Interviewer: One target arginine meets a binder glutamate, a valine and a stretch of loop backbone all at once. It belongs to a type II toxin-antitoxin PemK/MazF family toxin from Saprospira grandis.

The target is: MSSSFEVGDVVICAVFYEERLETKRRPVVIVEKYNDSSYAVKVTSTNIPRKFPGKYKGRWIEEGSEAYKMMGLRKASFVYHQNSGATTISNVMFTHVIGRYPYIEELLQDLIEENV

The starting antibody Fv, numbered sequentially along each chain, is: VH: QVQLVQSGAEVKKPGSSVKVSCKASGGTFNNYIVGWVRQAPGQGLEWVGSVNTNYGSTNYARKFQGRVTITADKSSNIAYMELTSLRFEDTAVYYCARSKLIDGDDGNVSVPGGLEVWGQGTTVTVSS VL: QSALTQPPSASGSPGQSVTISCTGTYNNIGVGDFVSWYQQHAGKVPKLMIFEVNKRPSGVPDRFSGSKSGNTASLTVSGLQAEDEADYYCSSLLAGSSNNVFGGGTKLTVL

Computed backbone of the complex, before any changes:
Amino acid sequence: MSSSFEVGDVVICAVFYEERLETKRRPVVIVEKYNDSSYAVKVTSTNIPRKFPGKYKGRWIEEGSEAYKMMGLRKASFVYHQNSGATTISNVMFTHVIGRYPYIEELLQDLIEENV
Amino acid sequence: QVQLVQSGAEVKKPGSSVKVSCKASGGTFNNYIVGWVRQAPGQGLEWVGSVNTNYGSTNYARKFQGRVTITADKSSNIAYMELTSLRFEDTAVYYCARSKLIDGDDGNVSVPGGLEVWGQGTTVTVSS
Amino acid sequence: QSALTQPPSASGSPGQSVTISCTGTYNNIGVGDFVSWYQQHAGKVPKLMIFEVNKRPSGVPDRFSGSKSGNTASLTVSGLQAEDEADYYCSSLLAGSSNNVFGGGTKLTVL
């Protein structure tokens, strides 16, 4: 396979929203690969995780940080480190790699620990 | 304002290799996808592959897998495409092109769209 | 053979409208909004005319429009002019990769 996505890649996901008849393009971090799909966590710029500190597990990636640059972000974003912020996505929905998540090991550990 | 300037025409023998350069001036390759597209005489456009200039990750069309290497030097704003084991059917004009950037729906990323800026093309002729 | 199917030719008289189709699959046309259209005059480099299915770059006249329904994208050229005579290529991203795929091209003749 010449063009595979790897664990820790920040990728753009094309998501179709039937209720709005819209396709949205959003960044995710690949966590685990299967044959035809991958498990990925959301990367969001909404303020919800800031408004409810302690409710959402993850990392804020602040503008200008090294992680911000490595991930290809252009706005401060939150990377979920919990299974409720993750979903399984068909591999055909991924379009582009835009960077790497430097805290991938922390993310993987946090997801494992949530199940315990 | 950004221009892509490619290296000059090449005449090559079958079995040899060619390396075409593509330099951005008046702009940058930073955070772009640089694609390579070829066009054989009298034929249509054909995708060869691409490189993410930020990360160096590549994607190659299946037809070229194993024979093509695409790289980018971010500090010099030069991308390269090397095609090995040349055949007569590799005779074509080879274009580099830079993807148009559009906003992602959260506004926290830029998503490459169409190929907005094209180099002038490099003619590669494979003959004995 | 091209991953995206276009008619090999199309024609119209000045002032008329012409629509060029581009048919693919769910994985390259249906799943996302990454359809682009390129114009290429003989001996010239390609020029981006439409991106994201229906958006025009700055400087492209509004008589060029795009649409998509299911796995088929369309380029419509209205108010046809002599300078519109060119080859037209559709393109889209292949899902699951950063690779583009192109249609075989349509030669548009202005009668």

Designer: That is target Arg25. Every structure and outcome here comes from computed models and their comparison, not from measurement.

Interviewer: Do heavy-chain Gly107Asp and Val111Ile make this a better binder?

Designer: No, a worse one, by prediction. Gly107 grazes target Arg74 and Lys75, while Val111 rests against target Ile12 and Arg25. The mutant cannot be placed reliably, so its contacts offer no explanation.

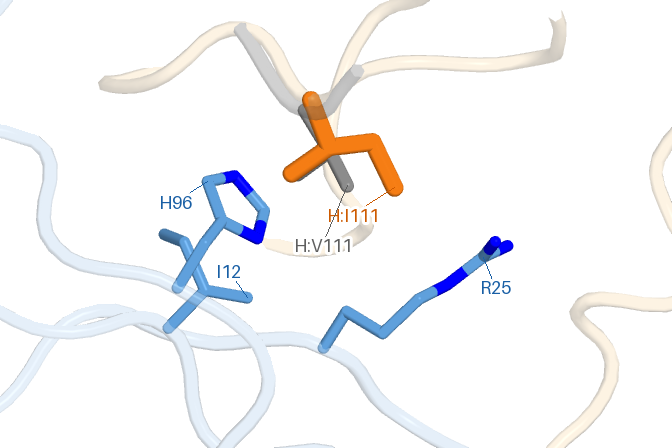
Heavy-chain Val111Ile, old side chain gray and new orange, with target Ile12, Arg25 and His96 in blue. These views use one predicted model apiece and draw its polar contacts as dashes; the discussion ignores those that don't recur across predictions.

Interviewer: Is the light-chain Ser97Trp and Asn99His mutant worth pursuing?

Designer: No, it is predicted to bind worse. Ser97 skims target Phe5, Phe94 and Thr95, and Asn99 has no steady partner. Larger rings may crowd this loop, but their placement is uncertain.

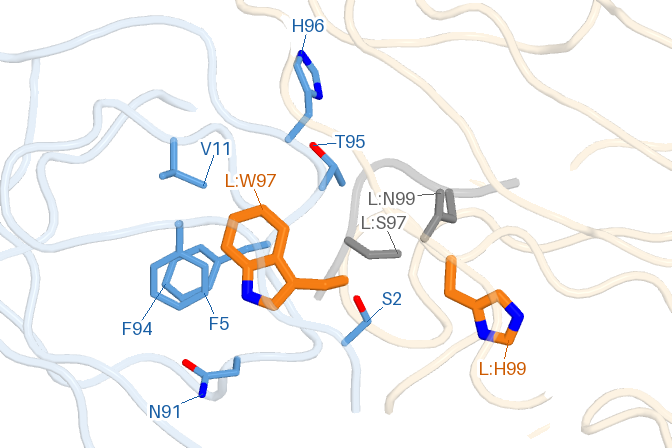
Light-chain Ser97Trp and Asn99His, with target Phe5, Phe94 and Thr95.

Interviewer: Suppose heavy-chain Gly107Leu and Val109Leu were present. Would binding be poorer?

Designer: Yes, modelled binding is poorer, with no dependable pose. Val109 sits against target Ile12, Pro27 and Ile98. Leucine might fit that nonpolar patch badly, or the loop might need glycine's flexibility.

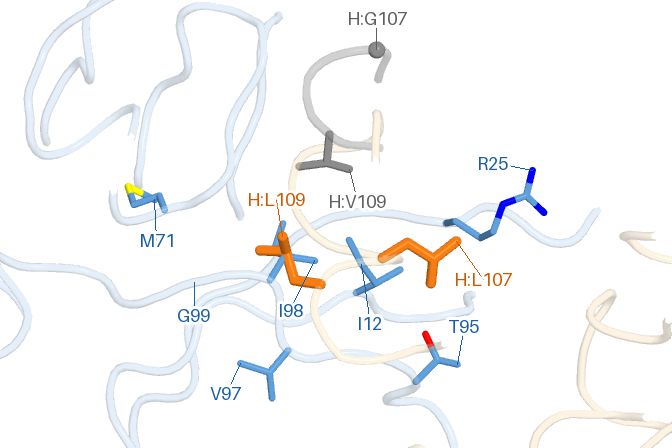
Heavy-chain Gly107Leu and Val109Leu laid onto the earlier pose, with target Ile12, Arg25 and Ile98.

Interviewer: Do heavy-chain Tyr55Gln and Val111Asp improve the binder?

Designer: No, predicted binding worsens. Tyr55 lies against target Gly99 and Arg100, hydrogen-bonding to the latter. The new arrangement is unresolved, but losing that ring or putting a charge beside target Ile12 could be costly.

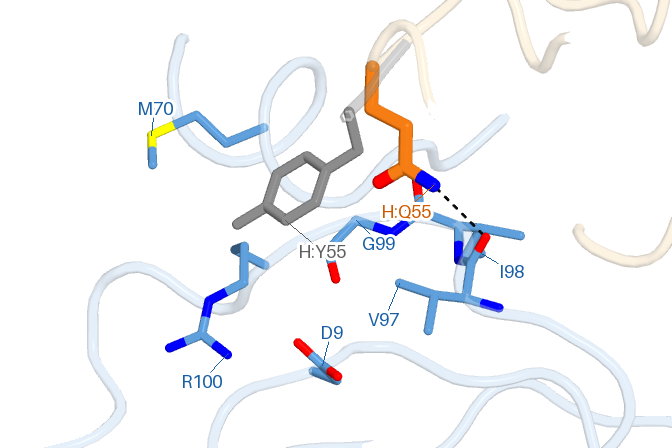
Heavy-chain Tyr55Gln, with target Met70, Gly99 and Arg100.

Interviewer: Is heavy-chain Asn108Ser with light-chain Asp33Asn worth pursuing?

Designer: No, it is expected to bind worse, so the starting design remains the running best. Asn108 nestles against target Pro27, Ser45 and Lys75 and hydrogen-bonds to target Ser77 and the Arg74 backbone. Asp33 touches target Thr23. Serine may be too short, though no trustworthy pose confirms it.

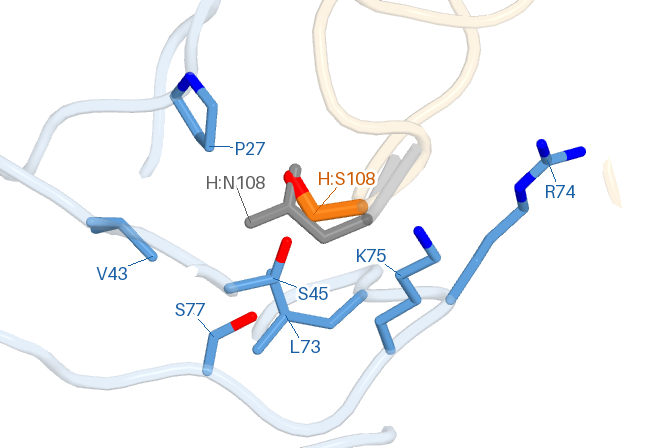
Heavy-chain Asn108Ser, with target Pro27, Ser45, Arg74 and Ser77.

Interviewer: Suppose heavy-chain Asp105Thr and Val111Ile were present. Would binding suffer?

Designer: No, it is predicted to be far better, and this becomes the running best. Thr105 keeps the contact with target Lys24 and the hydrogen bonds to Arg25's backbone, and adds packing against target Arg26. Ile111 retains valine's partners. Elsewhere, hydrogen bonds disappear between heavy-chain Tyr55 and target Arg100, and between light-chain Gly96 and target Val92. The added methyl groups may fit more snugly, but neither change is isolated, and Val111Ile also appears in the weaker Gly107Asp mutant.

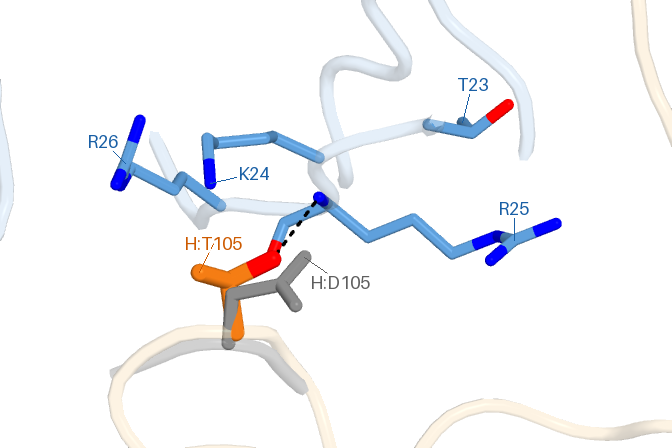
Heavy-chain Asp105Thr, with target Lys24, Arg25 and Arg26.

Interviewer: Do heavy-chain Asn108Ser and light-chain Ser97Thr improve on that?

Designer: No, computed binding is far worse, and the pose is uncertain. In the running best, Asn108 also hydrogen-bonds to target Val43's backbone, while Ser97 merely brushes target Met1. Asparagine's lost network is the likelier cause.

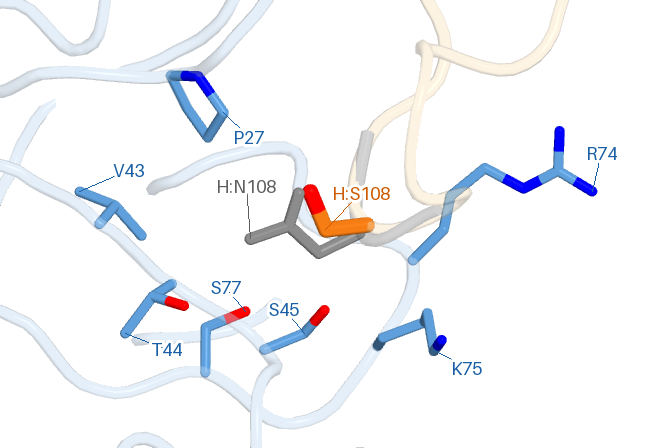
Heavy-chain Asn108Ser, with target Pro27, Val43 and Ser77.

Interviewer: Is the heavy-chain Gly107Trp and Val109Ala mutant worth taking further?

Designer: No, it is predicted to bind far worse, without a settled pose. Alanine would probably underfill the patch at target Ile12, Pro27 and Ile98, and tryptophan may not fit where glycine sits.

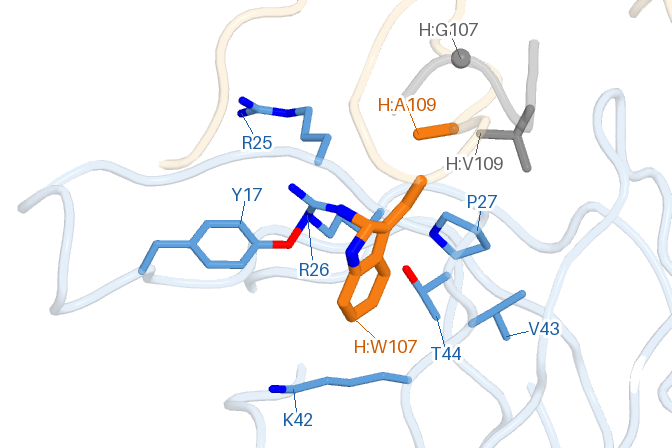
Heavy-chain Gly107Trp and Val109Ala, with target Arg25, Arg26 and Pro27.

Interviewer: With heavy-chain Asn59Thr and light-chain Ser97Thr, would this be a poorer binder?

Designer: No, a better one in the model, and both changes carry forward. Thr59 gives up asparagine's faint contact with target Ser3. Position 97 shifts from brushing target Met1 to brushing Phe5, Phe94 and Thr95. Such light contacts don't explain the gain.

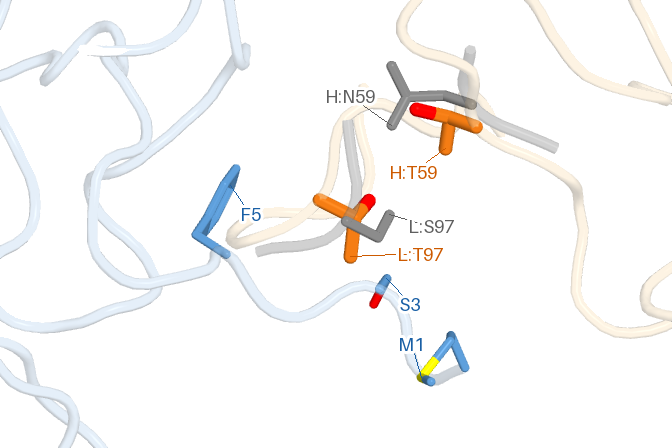
Heavy-chain Asn59Thr and light-chain Ser97Thr, with target Met1, Ser3 and Phe5.

Interviewer: Do heavy-chain Val109Ser and light-chain Leu93Phe make a better binder?

Designer: No, a far worse one is predicted. Ser109 keeps target Pro27 but loses Ile12 and Ile98, as might be expected of a small polar group on a greasy surface. Phe93 loses leucine's contact with target Thr95, and light-chain Asp33 trades its salt bridge to target Arg25 for a backbone hydrogen bond. Either change could be responsible.

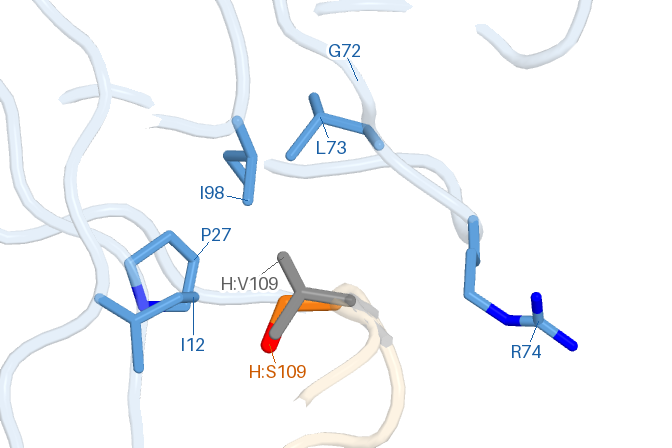
Heavy-chain Val109Ser, with target Ile12, Pro27 and Ile98.

Interviewer: Is the heavy-chain Asn52Arg and Ser57Glu mutant worth pursuing?

Designer: No, its computed binding is worse. Where the old residues hardly reach the target, Arg52 leans on target Ile98 and hydrogen-bonds to its backbone, and Glu57 meets target Val97. Added contacts don't explain a loss, though holding charges against nonpolar residues might.

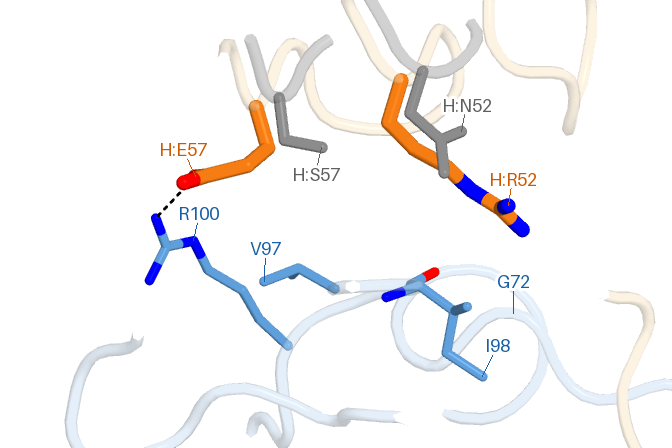
Heavy-chain Asn52Arg and Ser57Glu, with target Val97, Ile98 and Arg100.

Interviewer: Suppose light-chain Leu94Val and Gly96Tyr were present. Would binding weaken?

Designer: No, it is predicted to strengthen, and both join the running best. Tyr96 keeps glycine's backbone hydrogen bond with target Phe94 and lays its ring against target Ser4, Phe5, Asn91 and Phe94. Light-chain Ser98 gains hydrogen bonds to the target backbone at Thr95 and Val97, although light-chain Val31 leaves target Met93. Aromatic packing plausibly helps. Position 94 has no steady contact before or after, but could help shape the loop.

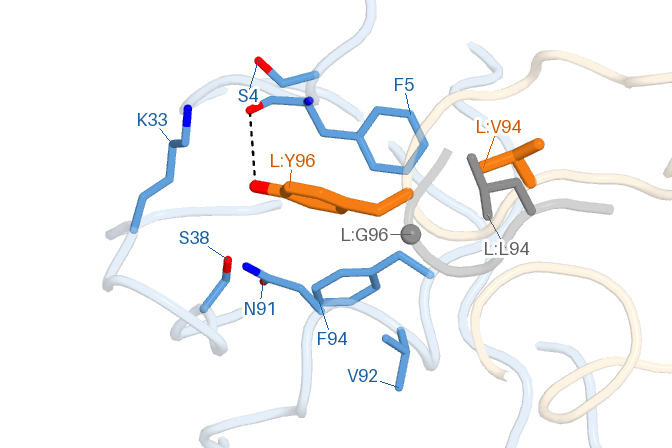
Light-chain Leu94Val and Gly96Tyr, with target Ser4, Phe5, Asn91 and Phe94.

Interviewer: Do light-chain Leu93Asp and Thr97Leu improve binding?

Designer: No, modelled binding is far worse. Leu93 presses against target Thr95 and His96, which aspartate scarcely reaches, and position 97 stays peripheral. Light-chain Tyr96 loses its backbone bond to target Phe94, and light-chain Phe34 and Ala95 lose target His96 and Val92 respectively. The pair seems to loosen this whole edge.

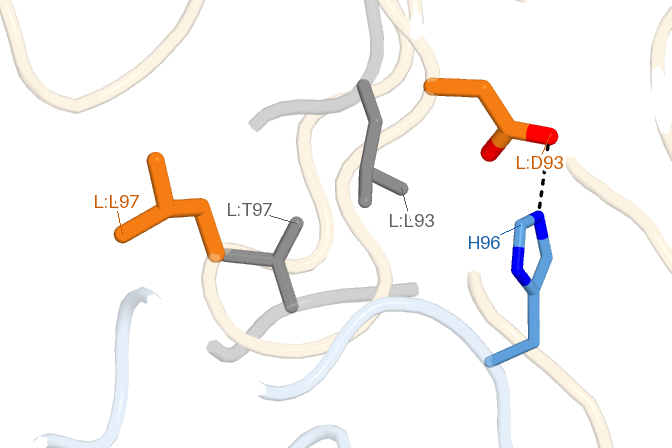
Light-chain Leu93Asp and Thr97Leu, with the old binder laid onto the new pose, beside target His96.

Interviewer: Is the heavy-chain Asn108Glu and Ser110Trp mutant worth following up?

Designer: No, it is expected to bind far worse. Asn108 hydrogen-bonds to target Ser77, and Ser110 to target Arg74. Extra charge and bulk may disrupt these polar contacts, but the mutant's placement is too uncertain to tell.

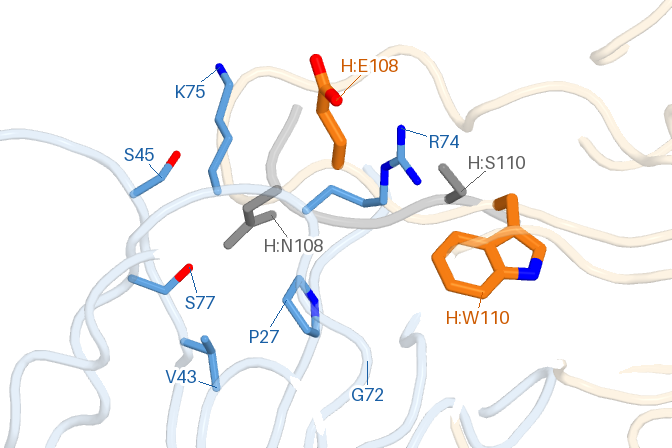
Heavy-chain Asn108Glu and Ser110Trp, with target Pro27, Arg74 and Ser77.

Interviewer: Which design comes out best overall?

Designer: The one with heavy-chain Asn59Thr, Asp105Thr and Val111Ile, and light-chain Leu94Val, Gly96Tyr and Ser97Thr. It is predicted to bind far better than the start, with a confidently modelled interface.

Its sequence is: VH: QVQLVQSGAEVKKPGSSVKVSCKASGGTFNNYIVGWVRQAPGQGLEWVGSVNTNYGSTTYARKFQGRVTITADKSSNIAYMELTSLRFEDTAVYYCARSKLIDGTDGNVSIPGGLEVWGQGTTVTVSS VL: QSALTQPPSASGSPGQSVTISCTGTYNNIGVGDFVSWYQQHAGKVPKLMIFEVNKRPSGVPDRFSGSKSGNTASLTVSGLQAEDEADYYCSSLVAYTSNNVFGGGTKLTVL

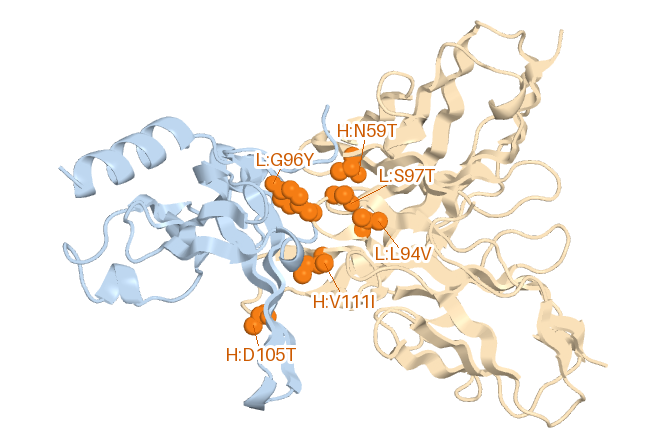
The whole final complex, target pale blue and binder pale orange, with side chains that differ from the start as orange spheres.

Interviewer: So what does this target want from a binder?

Designer: The predictions favor an interface carried by the third binding loop of each chain. On the heavy-chain side, they favor threonine at 105 along target Lys24 to Arg26, asparagine at 108 reaching target Ser77, and small, polar serine at 110 beside target Arg74. Branched nonpolar residues at 109 and 111 cover the patch around target Ile12.

On the light-chain side, they favor leucine at 93 against target Thr95 and His96, tyrosine at 96 against target Phe5 and Phe94, and backbone hydrogen bonds from 96 and 98. Acidic residues complement the target's arginines: light-chain Asp33 and Glu52 pair with Arg25, and heavy-chain Asp106 with Arg26.

Because the changes come in pairs, each single-position preference is an inference. With that caution, the predictions argue against replacing heavy-chain Gly107, Asn108 or Val109, adding bulk beyond threonine at light-chain 97, or putting charge at light-chain 93 or heavy-chain 52, 57 and 111.